# A nanobody against the helical face of KhpA

An exposed isoleucine projects from a helix of KhpA, an RNA-binding protein from the Terrabacteria group, amid small alanines and flanking arginines. This surface was the target for a series of nanobody (VHH) mutants. All structures and binding effects were computed rather than measured, and the predictions may be mistaken.

Target sequence: MTDADPDLTPEIDEQVASSDADPVERLSGLVSYLAANLVDEPDTVRVDAERRGQNVHLSLRVPETELGKVIGRQGRIARAMRTALMIAGSRHHVRATLDIEG

Starting nanobody: QVQLQESGGGLVQPGGSLRLSCAASGSTSDIIMMGWYRQVPGKERELVATILSGGNPDFADSARGRFTISRGNAKNTVYLQMNNLKPEDTAVYYCWSLSIAGGGEETWGQGTQVTVSS

Residues were numbered sequentially along each chain, without an antibody numbering scheme. The isoleucine, target I87, initially lay against binder L47, T50 and D58. On a second target helix, L30, Y33, L34, N37 and L38 met CDR1, CDR2 and CDR3. Each mutant was compared with the template, meaning the best design up to that point.

## The CDR3 tip and the CDR2 loop

When G103F was introduced into the binder, binding was predicted to improve. G103, in CDR3, had only grazed target K69. The phenylalanine rested against target G68, and binder L98 gained contact with target I77. A glycine on the target leaves its backbone exposed, which may have offered the ring a surface to lie on. This mutant became the template.

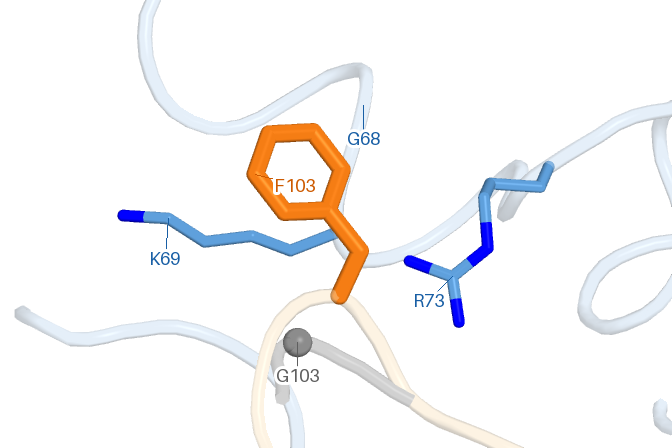
G103F beside target G68, K69 and R73, with the old side chain in gray, the new one in orange and target residues in blue. These views use one predicted model apiece and draw its polar contacts as dashes; the description keeps to bonds found in a majority of the models.

All told, the L52P/D58E mutant was predicted to bind far more weakly. In CDR2, L52 had covered target L30 and Y33, while D58 had lain against target I87 and A88. The mutant could not be placed reliably, so its contacts were unknown. Proline could have distorted the loop and glutamate could have been too long, but the effects were not separable. The template was retained.

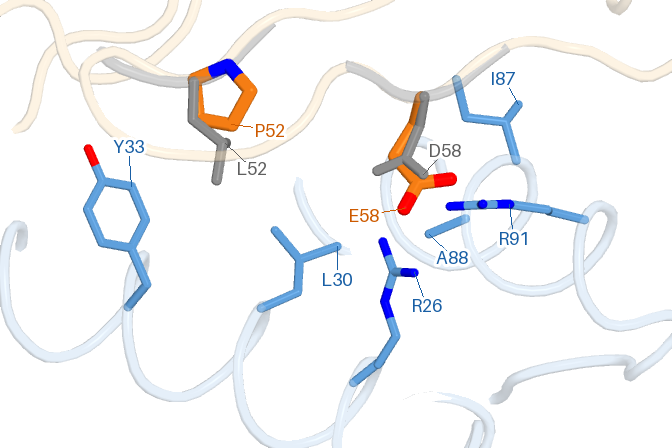
L52P/D58E laid onto the earlier design's pose, near target L30, Y33, I87 and A88.

For N56F/F103G, predicted affinity fell sharply, and the mutant was dropped. N56, in CDR2, had made no consistent target contact, and the return to glycine removed the ring from target G68. No dependable binding geometry emerged. Because the starting design had formed an interface with G103, the bulky F56 may have contributed, although the contacts did not show how.

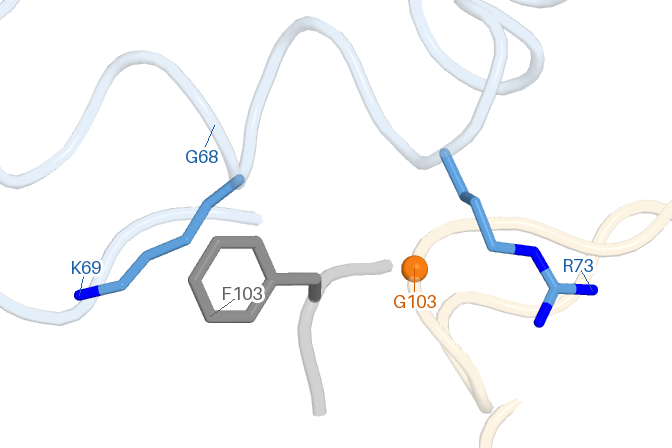
F103G near target G68, K69 and R73.

## The A84–I87 patch and the G68 edge

For T50Y/F59Y, the model expected binding to rise. In CDR2, T50 had only brushed target I87, whereas Y50 lay across both A84 and I87. Position 59 remained peripheral, with phenylalanine skimming target I87 and S90 and tyrosine skimming only I87. The gain came despite the loss of the binder I32 backbone hydrogen bond to target Y33, and of contacts from binder M33 to A84 and binder D58 to I87. A broad ring filling the space above a small alanine was a plausible explanation, although neither change was tested alone. Both entered the template.

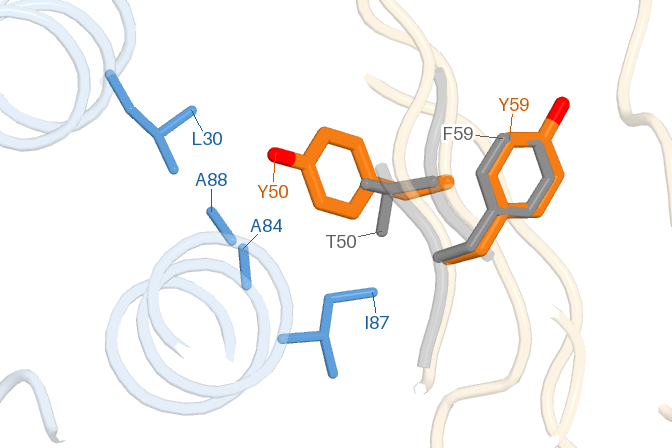
T50Y/F59Y near target L30, A84, I87 and A88.

Once F103L was introduced, the predicted interaction weakened greatly. In this template, F103 had made only glancing contact with target G68, K69, G72 and I77, and leucine kept just the latter pair. Binder S53 gained a hydrogen bond to target Y33, while binder R64 lost one to the backbone of target I87. These modest differences did not readily explain so large a drop. The template kept F103.

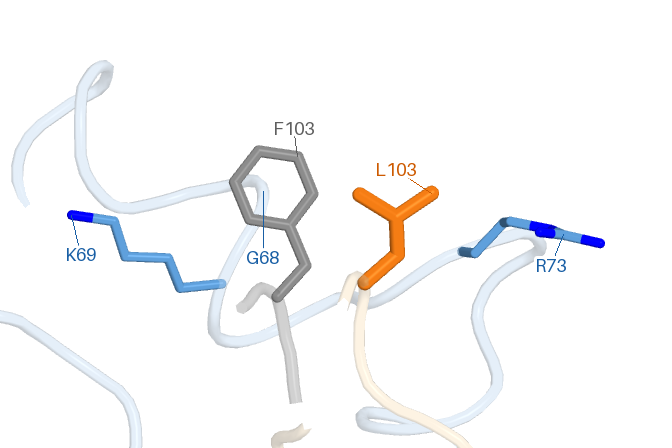
F103L beside target G68, K69 and R73.

With Y50M in the binder, binding was expected to weaken substantially. Methionine reached the same target residues, A84 and I87, and binder M33 regained contact with A84. Hydrophobic contact alone therefore seemed insufficient, and the flat, rigid tyrosine may have fitted the patch better than a flexible chain. Y50 was retained.

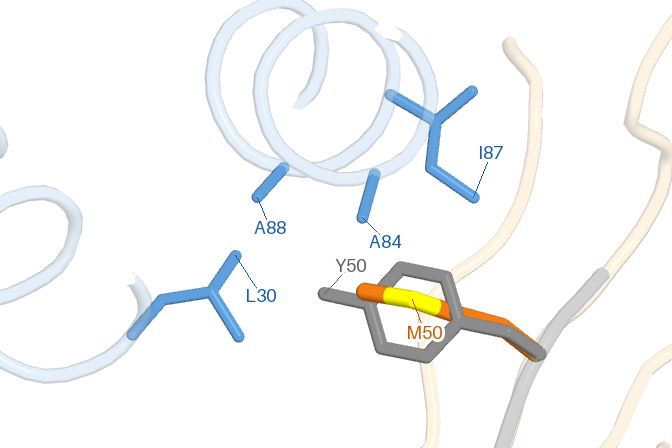
Y50M beside target A84 and I87, with L30 and A88 also drawn.

## The N37–L38 helix end and the central patch

Overall, the I100N/F103L mutant was predicted to bind more strongly. I100, in CDR3, had simply leaned on target N37. Asparagine instead formed a hydrogen bond to the N37 backbone and contacted target L38. L103 lay loosely along target G68, K69, G72, R73 and I77, and binder R64 again lost its hydrogen bond to the I87 backbone. Since F103L alone had been unfavorable on the same template, the improvement pointed to I100N, whose amide may have satisfied an exposed backbone group at the helix end. Both changes were carried forward.

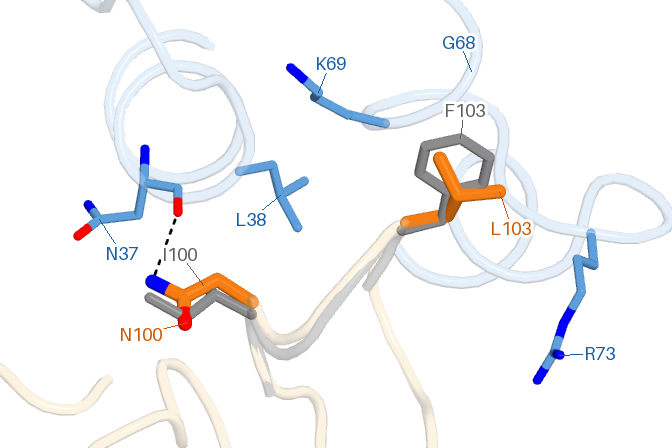
I100N/F103L near target N37, L38, G68, K69 and R73.

For Y50H/D58Q, affinity was computed to fall far below that of the template, which stayed in place. Y50 had covered target A84 and I87, and D58 in this template touched I87 and formed a salt bridge with target R91. The mutant's position on the target was uncertain. Histidine offered a smaller, more polar ring and glutamine lacked the negative charge, so either change could have been costly.

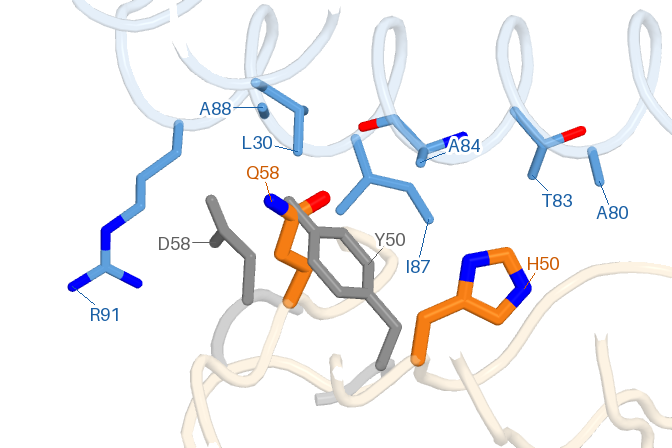
Y50H/D58Q near target A84, I87, A88 and R91.

For L103F, the model expected binding to hold. The restored ring settled against target K69 in place of the diffuse contacts of leucine, and the binder I32 backbone regained its hydrogen bond to target Y33. With N100 present, the choice between these side chains evidently mattered little, unlike in the earlier background. The template kept L103.

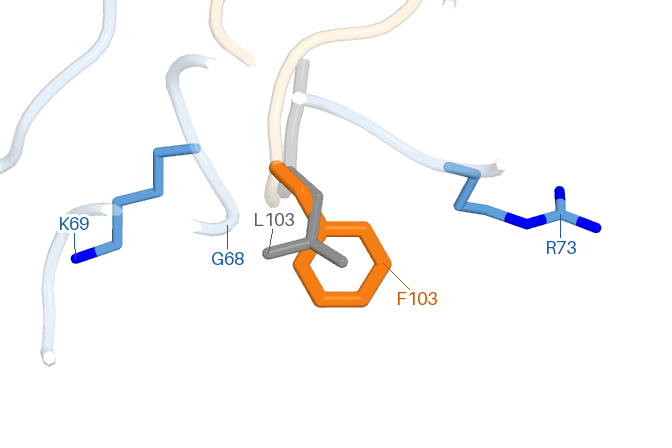
L103F beside target G68, K69 and R73.

After Y50R/Y59V was introduced, the modelled interaction became much weaker, and neither change was kept. Y50 had spanned target A84 and I87, while Y59 had been only marginally in contact with I87. The prediction gave no trustworthy arrangement of the complex. A positive charge over a nonpolar patch near target arginines was a likely liability, but a cost from valine could not be excluded.

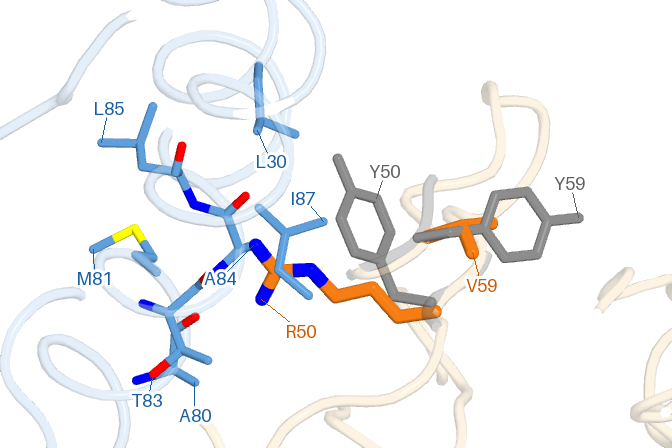
Y50R/Y59V laid onto the earlier design's pose, near target A80, T83, A84 and I87.

When N100D/E106K was made in CDR3, binding was predicted to deteriorate markedly. N100 had bonded to the target N37 backbone and touched L38, and E106 had rested against target R76. The mutant yielded no reliable complex. Aspartate cannot donate a side-chain hydrogen bond as asparagine can, and lysine would bring a positive charge toward R76 and R79, the salt-bridge partner of E106 in the starting design. Either could have accounted for the loss, and the template was unchanged.

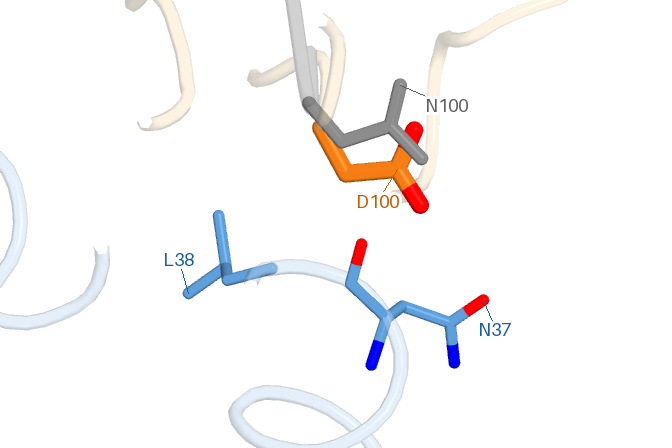
N100D laid onto the earlier design's pose, beside target N37 and L38.

Taken together, Y50Q/Y59K gave much weaker predicted binding and was not adopted. Q50 touched target A84 and hydrogen-bonded to its backbone but no longer covered I87, and K59 lost the light contact that tyrosine had made with I87. The binder shifted, bringing its M33, D61 and L103 against target L34, A88 and K69, respectively. Binder D61 lost its hydrogen bond to target S90, and binder R64 left target R91. The new contacts apparently did not compensate, although the blame could not be assigned to one change.

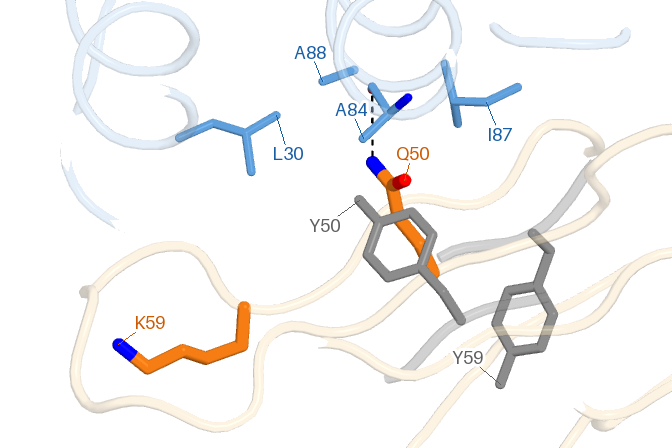
Y50Q/Y59K near target L30, A84, I87 and A88.

For Y50T/N100L, predicted affinity dropped steeply, and the template again stood. Threonine removed the ring that had covered target A84 and I87, while leucine removed the amide that had bonded to the target N37 backbone. No well-defined placement was obtained. The result was consistent with a role for either feature, without showing which mattered more.

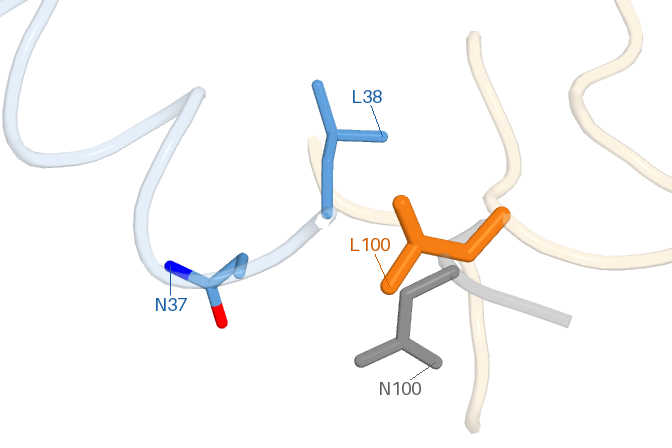
N100L beside target N37 and L38.

## The rim at I77 and Y33

For E105Q, the model expected essentially no change in binding. This CDR3 position only skirted target I77, whether it held glutamate or glutamine. Its charge thus appeared to contribute little, and E105 stayed in the template.

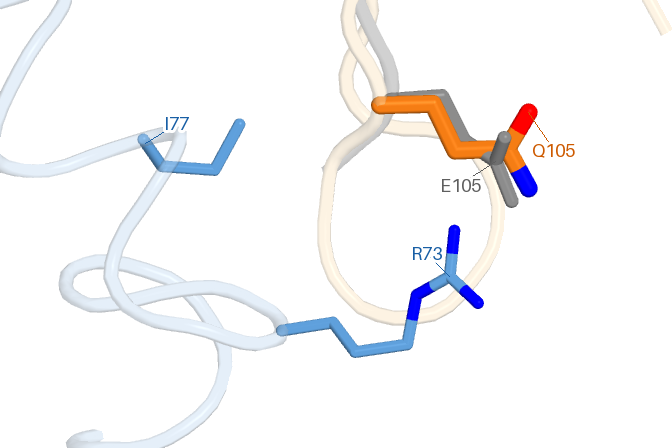
E105Q near target R73 and I77.

Once L52I/L103G was introduced, the predicted interaction persisted at about the same strength. I52 kept contact with target Y33 but lost L30, and G103 only grazed target G68 and K69. Meanwhile, binder I32 recovered its backbone hydrogen bond to Y33 and binder M33 met target L34. These gains may have offset the losses, or neither change may have mattered much. The mutant was not carried forward.

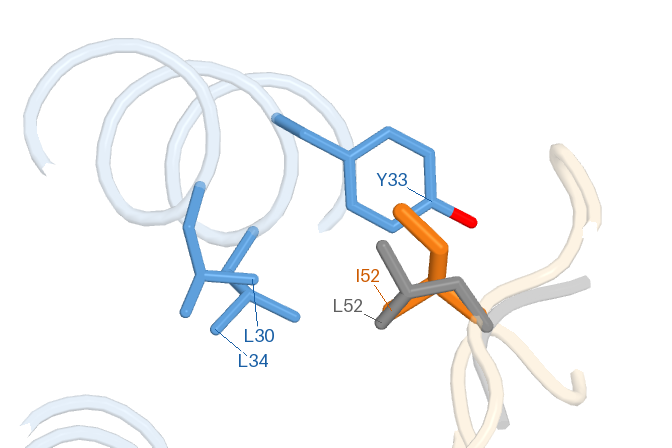
L52I beside target L30, Y33 and L34.

With S53A in the binder, binding was expected to stay about the same. Serine and alanine at this CDR2 position both made only slight contact with target Y33, suggesting that the hydroxyl was dispensable. Binder Y37, in the framework, gained contact with target T83 without evident benefit. The template kept S53.

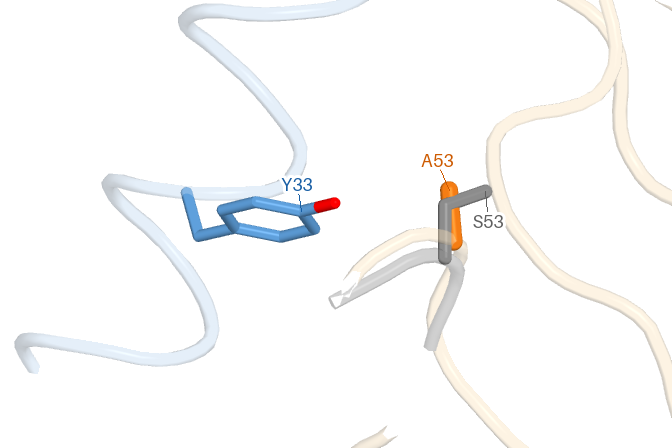
S53A beside target Y33.

## The complete interface

The best design was the template established by I100N/F103L, which differed from the start by T50Y/F59Y/I100N/G103L. It was predicted to bind far better than the starting nanobody, with a confidently modelled interface.

Final nanobody: QVQLQESGGGLVQPGGSLRLSCAASGSTSDIIMMGWYRQVPGKERELVAYILSGGNPDYADSARGRFTISRGNAKNTVYLQMNNLKPEDTAVYYCWSLSNAGLGEETWGQGTQVTVSS

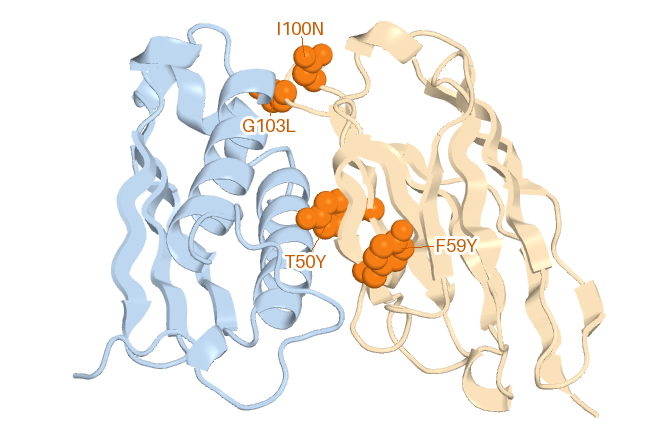
The whole final complex, with the target in pale blue, the binder in pale orange and side chains that differ from the start as orange spheres.

The predictions favored nonpolar coverage of the target helices, bordered by polar contacts. Binder L47 covered target T83 and I87, Y50 covered A84 and I87, W96 met A80, and L98 met I77. On the other helix, binder L52 lay against target L30 and Y33, and binder I32 against N37 and L38. At the edge, binder D58 paired with target R91, D61 hydrogen-bonded to S90, R64 lay along R91, and E106 rested on R76.

The clearest predicted preferences were for a broad aromatic side chain at binder position 50 and a neutral amide at position 100, within reach of the target N37 backbone. Every mutant that replaced Y50 or N100 fared much worse, although only Y50M did so without a second change. Positions 53 and 105 tolerated conservative changes, position 52 accepted isoleucine alongside G103, and position 103 appeared permissive once N100 was present. On the weaker evidence of paired changes, the predictions favored keeping D58 and E106 near the target's arginines, and avoiding proline at 52, phenylalanine at 56, and polar or positively charged replacements for the ring over A84 and I87.